Nanobody variants against an AlpA family transcriptional regulator

The target is an AlpA family transcriptional regulator from Frankiaceae, or possibly one domain of it.

Target sequence: MDELPLLVGSGDIARALGVTRQAVDHRLRSDPAAPAAAGVVNRTSAWNGTRIWWREDVDRWLNLEPDRWHRLLASTVRGG

Starting nanobody, numbered sequentially along the chain: QWQLVESGGGLVQAGGSLRLSCTASGFIVSIPAMAWYRQTAGNEREWVAFIIGDKPLRYAKSVKGRFTISRDNAKNTVYLQMNSLKPEDTAVYYCATIAVDLDTDEVEYYWGQGTPVTVSS

The predicted pose of the binder on its target:
């Protein structure tokens, strides 16, 4: 059974699609069918933070098969 | 560097309650997403509950109504209140912090060492 991530960022989406992060960000803002963010992390008084999405919402939006995420998120690279 | 330390696990009879704690040591400059996962023998880790900021976002269907995730920002601690425990809740429970790399906007998980919970019938 695969351990698929429940949350993804725009960088993860870009890697799954093979496009730039800027292209993903543009599509997320301009596509009326784009999913709403699940939440915002890393917010500070000087920074609006970074959006994250439920992977399931992204899969539905982009017709991605769950296996596309498996390779991207099997990596548990140490932080740093 | 982050360290996550889980506590509160142990042996409890079915129908009982436990409160798990996960304390992040080190420096936290923002409110990250935090989660509880669990793992039974021979299986992969399964998500249990997610919280972003001070608000719970989602519970696994098998625990909804029985478990509550919460967070004390002043103590850098996330909790999992587990009520009405069942033998099938027996697992090692892991705390995770879910951060986003600011340069790549990619999600990274940081895991604690786990705290075992055994629910006897």
């Amino acid at each position: 059974m695969d351990e698929l991530p429940l949350l993804v960022g725009s960088g993860d989406i870009a890697r799954a699609l093979g496009v730039t992060r800027q292209a993903v960000d543009h599509r997320l803002r301009s596509d009326p069918a784009a999913p709403a963010a699940a939440g915002v992390v890393n917010r500070t008084s000087a920074w609006n933070g970074t959006r994250i999405w439920w992977r399931e919402d992204v899969d539905r939006w982009l017709n991605l098969e769950p296996d596309r995420w498996h390779r991207l998120l099997a990596s548990t690279v140490r932080g740093g | 560097q982050w360290q996550l330390v889980e506590s509160g696990g142990g042996l409890v009879q079915a129908g009982g309650s436990l409160r798990l704690s996960c304390t992040a040591s080190g420096f936290i400059v923002s409110i990250p997403a935090m989660a509880w996962y669990r793992q039974t023998a021979g299986n992969e880790r399964e998500w249990v509950a997610f919280i972003i900021g001070d608000k719970p976002l989602r519970y696994a269907k098998s625990v909804k109504g029985r478990f509550t995730i919460s967070r004390d920002n002043a103590k850098n601690t996330v909790y999992l209140q587990m009520n009405s425990l069942k033998p099938e809740d027996t697992a090692v429970y892991y705390c995770a912090t879910i951060a986003v790399d600011l340069d790549t906007d990619e999600v990274e998980y940081y895991w604690g060492q786990g705290t075992p919970v055994t629910v006897s019938s």

All structures and binding outcomes here are computed predictions, not measurements.

The first candidate carries D105G in CDR3, and predicted binding is stronger. Binder D105 made a salt bridge with target R21 but also lay near the negative target D25. Glycine gives up the side-chain contacts and keeps the backbone hydrogen bonds to target S10 and G11. The pose shifts, bringing binder I52 against target L7, and binder L102 replaces D103 in bonding to R21. A small, flexible residue may let the loop settle better. The swap is kept.

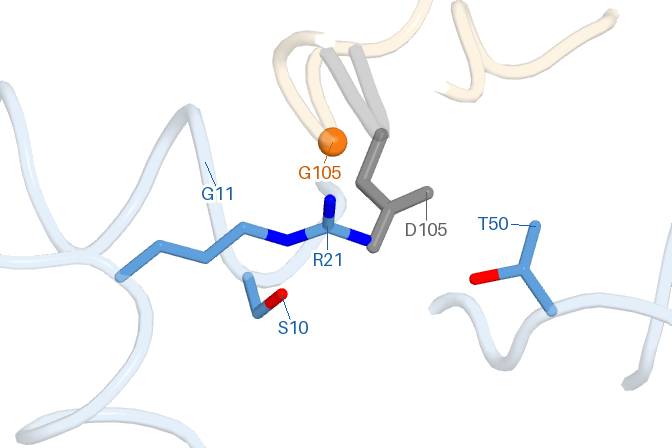
D105G with target S10, G11, R21 and T50; in close-ups the old side chain is gray, the new one orange and target residues blue. Throughout, dashed lines are the polar contacts of just the one model drawn; the text follows the consensus of the predictions, so the two can differ.

P32N in CDR1 and E106Y in CDR3 together come out ahead in the prediction. Binder P32 had no steady partner, whereas asparagine hydrogen-bonds to the backbone of target V40. Binder E106 paired with target R15 but sat near the like-charged D12; tyrosine rests against target G11, D12 and R15 without that repulsion. The pose moves again, and binder G105 loses its bond to target S10. Either swap could account for the gain, and both are carried forward.

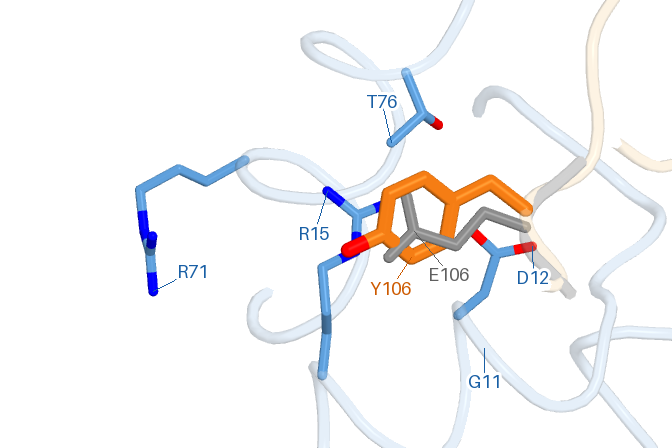
E106Y with target G11, D12, R15, R71 and T76.

With L102W and V107N in CDR3, the modelled interface deteriorates sharply. Tryptophan keeps the backbone-mediated bond to target R21 and adds contact with target W47. Asparagine trades valine's packing against target V8 for a hydrogen bond to the backbone of target L7, and binder I98 loses its contact with L7. A polar group on this hydrophobic patch is a plausible cause, though the swaps are not separated. Both are dropped.

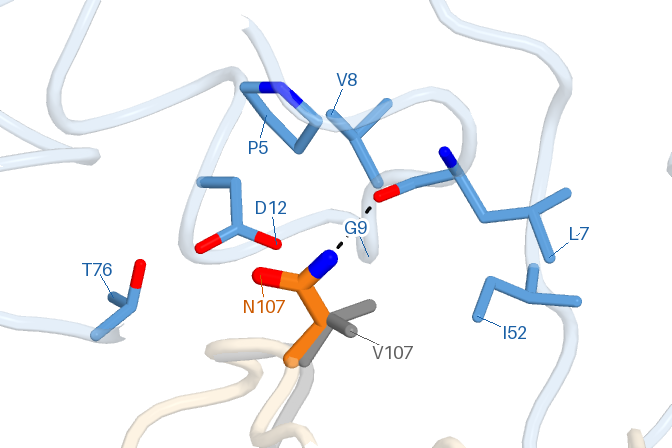
V107N among target residues including L7, V8, D12 and I52.

V100N, also in CDR3, gives a predicted loss. Binder V100 lay against target V41 and T50. Asparagine retains T50 and the backbone-mediated bond to target N42, and even reaches target I52 and the backbone of R51, but it leaves V41. The added hydrogen bond apparently does not repay the lost nonpolar contact, and valine stays.

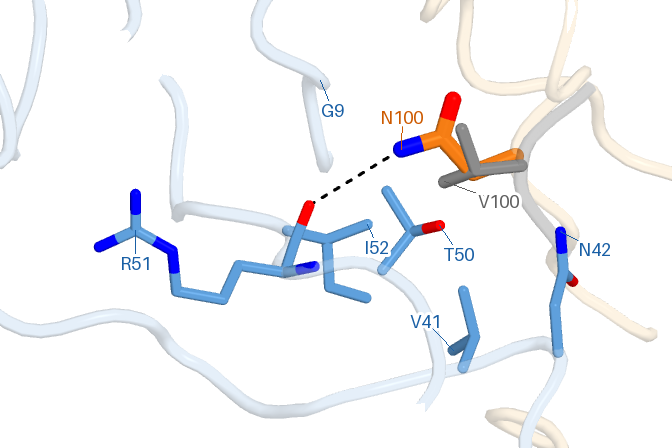
V100N with target G9, V41, N42, T50, R51 and I52.

T104S is predicted to be harmless, with no real gain. Threonine and serine at this CDR3 position both only graze target G11 and R21, so the methyl group that distinguishes them seems to contribute little. The best design so far keeps T104.

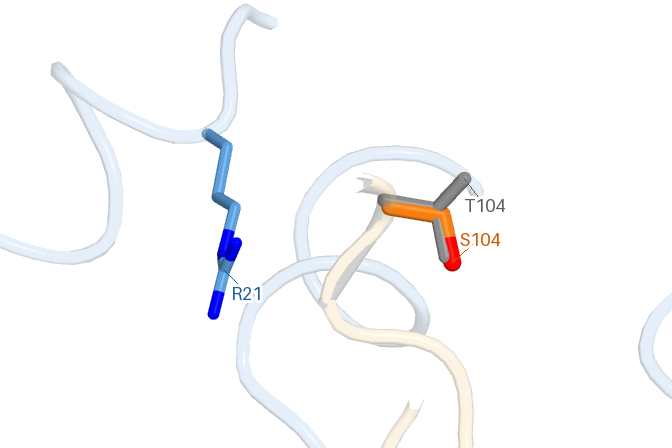
T104S beside target R21.

The next candidate has I31N in CDR1, and the modelled interface improves. Isoleucine had no lasting contact with the target. Binder N31 forms backbone-to-backbone hydrogen bonds with target N42 and R43, lies against R43 and bonds to its backbone through the side chain too. Binder N32 now bonds to the backbone of target N42, and binder K55 in CDR2 meets target A38 and G39. The swap appears to seat CDR1 along this target loop, and it joins the best design so far.

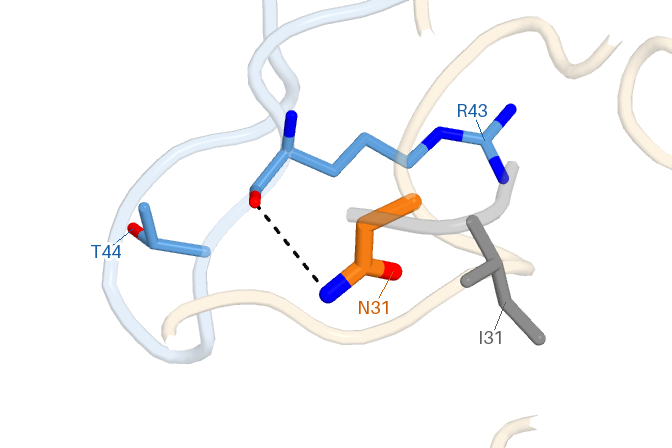
I31N with target R43 and T44, the old binder laid onto the new pose.

Y106K comes out behind in the prediction. Binder Y106 covered target G11, D12 and R15. Lysine still touches D12 and R15, but it loses G11 and brings a positive charge close to R15. Because the target presents opposite charges side by side, both this lysine and the earlier glutamate meet a like charge, which may be why an uncharged ring suits the site. Tyrosine is retained.

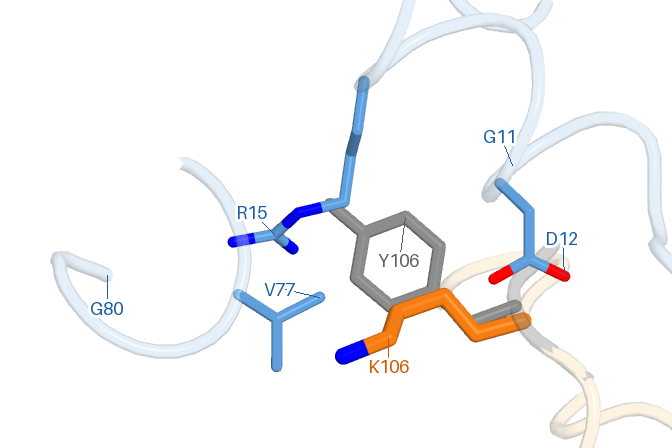
Y106K with target G11, D12, R15, V77 and G80.

For V100Y, predicted binding is much weaker. Valine in the best design so far nestles among target V41, T50 and I52. Tyrosine gains a hydrogen bond to target R21 and preserves the backbone-mediated bond to N42, but of those packing partners it keeps only T50. The ring is probably too large for the space that valine fills, and the swap is discarded.

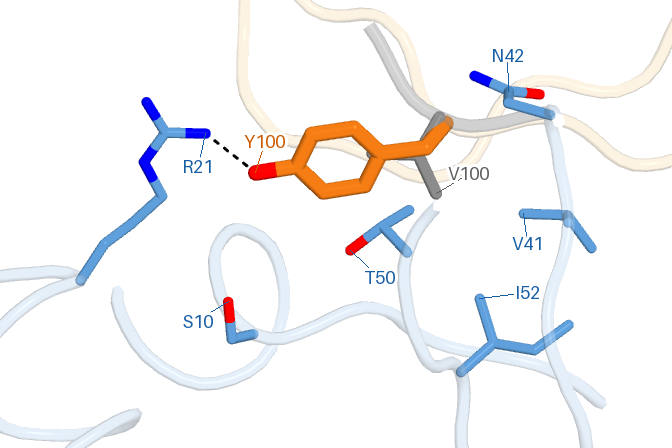
V100Y with target S10, R21, V41, N42, T50 and I52.

Pairing V100H with G105D produces a large predicted loss. Histidine, like tyrosine, loses target V41 and I52. Aspartate at binder position 105 restores the salt bridge with target R21 but gives up the backbone bond to G11. Binder L102 also lets go of R21, and binder K55 leaves target A38 and G39. Earlier candidates cast suspicion on both swaps, so their shares are unclear. Neither is kept.

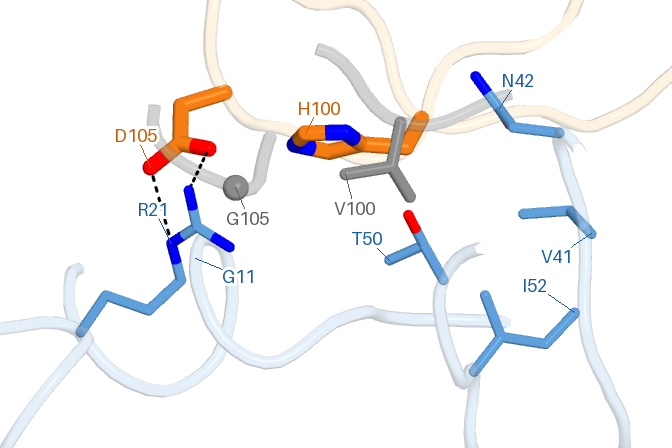
V100H and G105D with target G11, R21, V41, N42, T50 and I52.

I98V in CDR3 leaves predicted binding about the same. Both side chains rest on target L7, which suggests that a slightly shorter branched hydrophobic residue is enough to maintain this contact. With nothing gained, binder I98 remains.

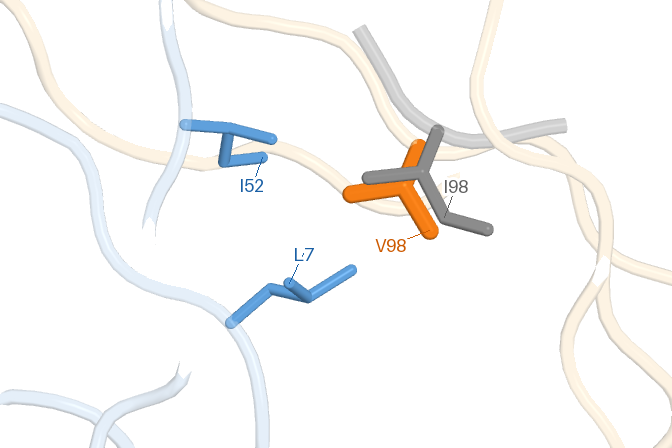
I98V with target L7 and I52.

The combination of L102Q and V107R is predicted to be harmful. Glutamine holds on to target R21 and W47 but loses leucine's contact with target T50. Arginine gains a salt bridge to target D12, contact with P5 and a bond to the L7 backbone, yet it abandons valine's packing against target L7, V8 and I52 and approaches the positive R15. Lost hydrophobic contact at either position may outweigh the new polar bonds. The pair is set aside.

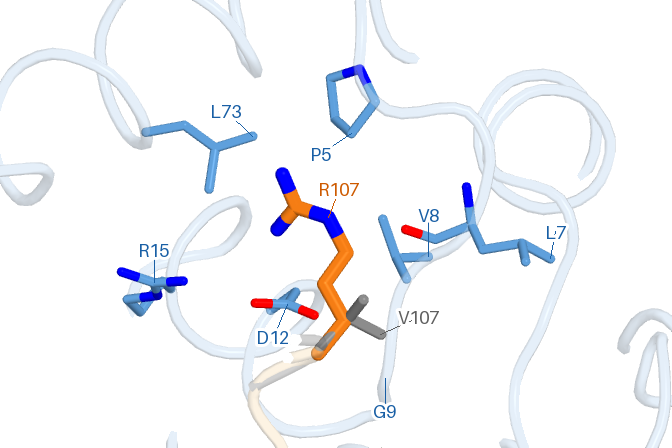
V107R among target residues including P5, L7, V8, D12 and R15.

E108V comes out level in the prediction. Neither glutamate nor valine at this CDR3 position engages the target steadily. Binder D103 picks up a backbone-mediated hydrogen bond to target R21, with no evident benefit, and the best design so far is unchanged.

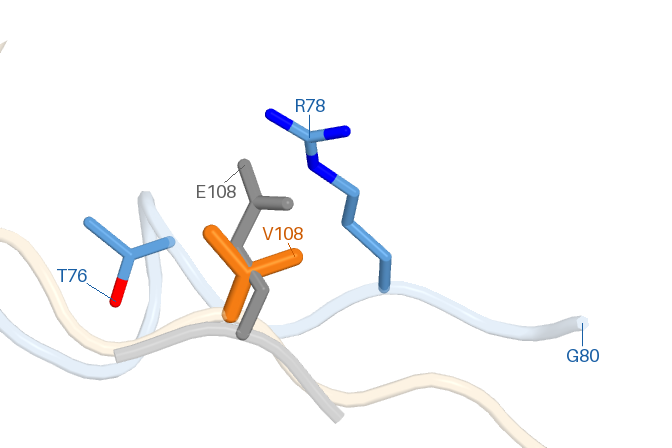
E108V with target T76, R78 and G80.

With A33M in CDR1, the modelled interface neither improves nor deteriorates appreciably. Alanine only brushed target L7 and V41, while the longer methionine settles against L7. In CDR2, binder L57 gains contact with target W54, but binder I52 loses target L7 and W54, and binder K55 loses target A38. This looks like an even exchange of packing, and alanine stays.

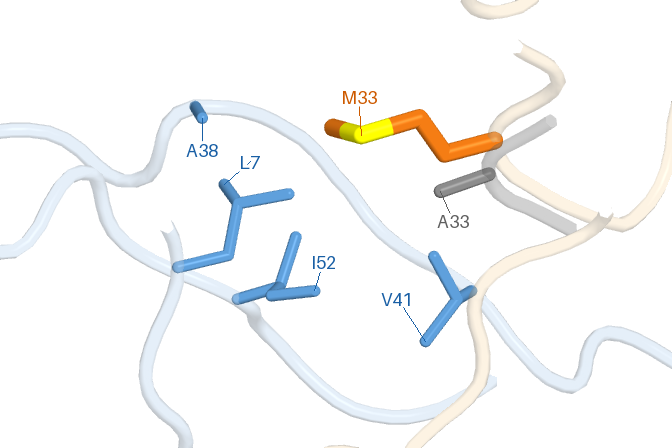
A33M with target L7, A38, V41 and I52.

A candidate with S30D and N32R, both in CDR1, has weaker predicted binding. Serine's faint contact with target R43 disappears with aspartate. Arginine merely skims target V41 and N42, where asparagine bonded to the N42 backbone. Between the swapped positions, binder N31 loses its packing and its backbone-to-backbone bond with R43. The pair seems to loosen CDR1 from the target loop, although neither swap can be blamed alone. Both are rejected.

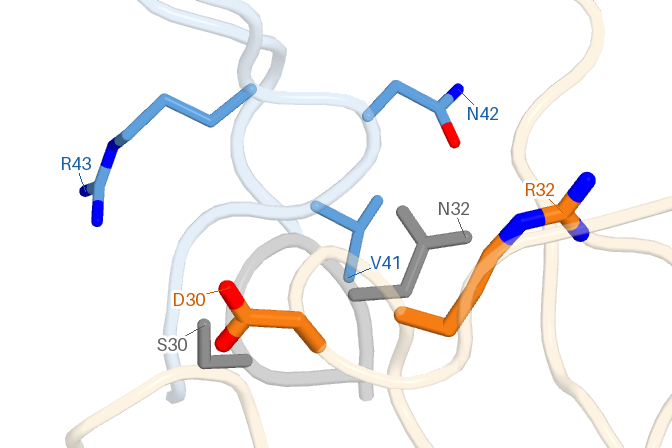
S30D and N32R with target V41, N42 and R43.

N31M makes little difference to predicted binding. Methionine gives up asparagine's side-chain hydrogen bond and the backbone bond to target N42, but it keeps the backbone bond to target R43 and lies along R43 and T44. The amide therefore seems dispensable. What asparagine and methionine share, and isoleucine lacked, is close engagement of R43. Binder N31 is retained.

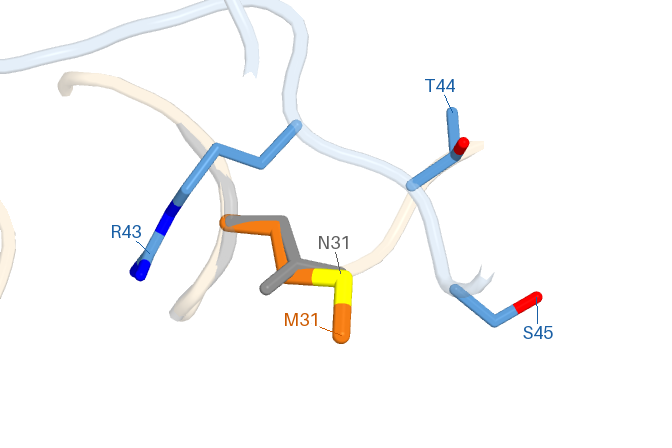
N31M with target R43, T44 and S45.

Y106H together with E108K is predicted to be neutral. Histidine covers target G11, D12 and R15 as tyrosine did and adds hydrogen bonds to D12. Lysine, like the glutamate it replaces, finds no stable partner. The result is consistent with either ring serving at binder position 106, but neither swap is adopted.

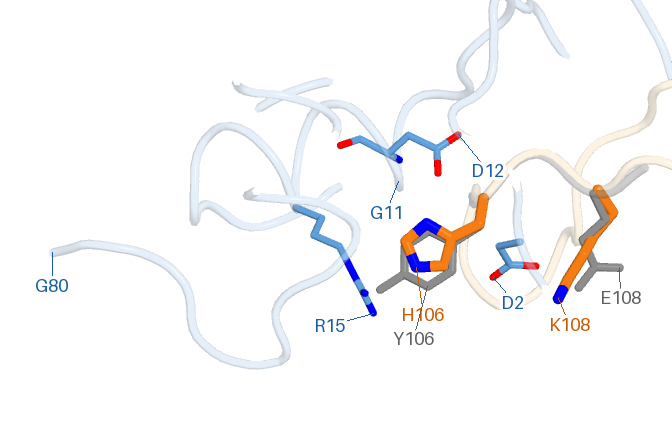
Y106H and E108K with target D2, G11, D12, R15 and G80.

V107D falls far behind in the prediction. The backbone-mediated bond to target D12 survives, but valine's contacts with target L7, V8 and I52 vanish, and the new carboxylate sits near the negative D12. This swap stands alone, so the loss belongs to binder position 107. It supports the inference that lost hydrophobic packing also hurt the candidates with asparagine or arginine there. Valine stays.

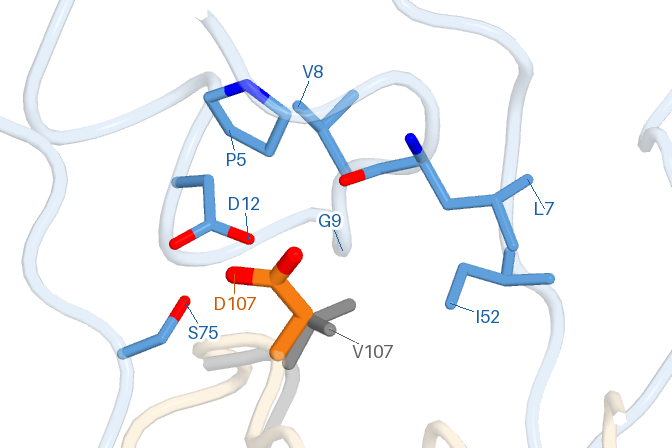
V107D among target residues including L7, V8, D12 and I52.

T104S, now tried in a binder carrying N31, again leaves the modelled interface about as good as before. Either side chain makes only glancing contact with target G11 and R21, and threonine is kept.

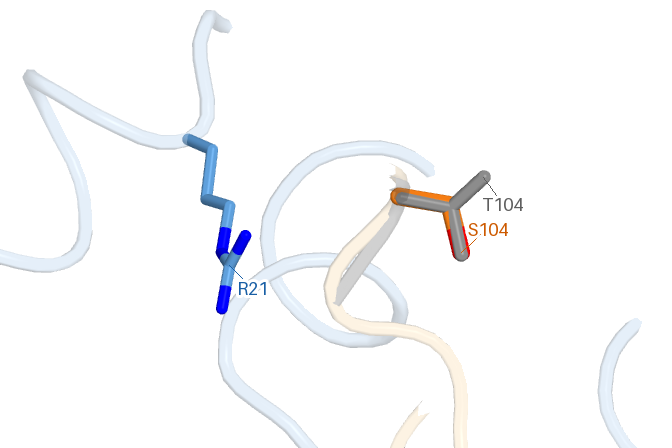
T104S shown with target R21.

The best design overall carries I31N, P32N, D105G and E106Y. Its predicted binding is far stronger than that of the starting nanobody, and its interface is modelled with confidence.

Final sequence: QWQLVESGGGLVQAGGSLRLSCTASGFIVSNNAMAWYRQTAGNEREWVAFIIGDKPLRYAKSVKGRFTISRDNAKNTVYLQMNSLKPEDTAVYYCATIAVDLDTGYVEYYWGQGTPVTVSS

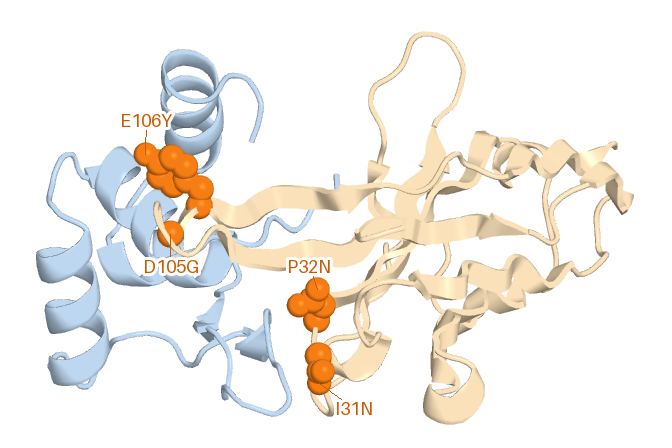
The whole final complex, with the target pale blue, the binder pale orange and the side chains that differ from the start as orange spheres.

Against this target, the predictions favor compact hydrophobic side chains at binder positions 100 and 107. V100 fits against target V41, T50 and I52, and V107 against target L7, V8 and I52. They also favor glycine over aspartate at binder position 105, where the backbone bonds to target G11, and a ring at 106, tyrosine or apparently histidine, across target G11, D12 and R15.

In CDR1, the predictions favor close contact with the target loop at N42 and R43. Asparagine or methionine serves at binder position 31. Asparagine at 32 bonds to the same loop, though it is never changed in isolation. Binder position 98 accepts isoleucine or valine against target L7, and the swaps tried at 33, 104 and 108 matter little.

Other contacts complete the modelled interface without being tested singly. Binder L102 meets target R21, W47 and T50, binder F50 and I52 cover target L7 and W54, and binder R58 forms a salt bridge with target E56. In the framework, binder W47 rests on target L4 and P5.

The predictions argue against polar or bulky residues at binder position 100, polar or charged ones at 107, lysine at 106, and S30D combined with N32R. Every candidate that gains a hydrogen bond or salt bridge at the expense of either valine's packing comes out behind in the prediction.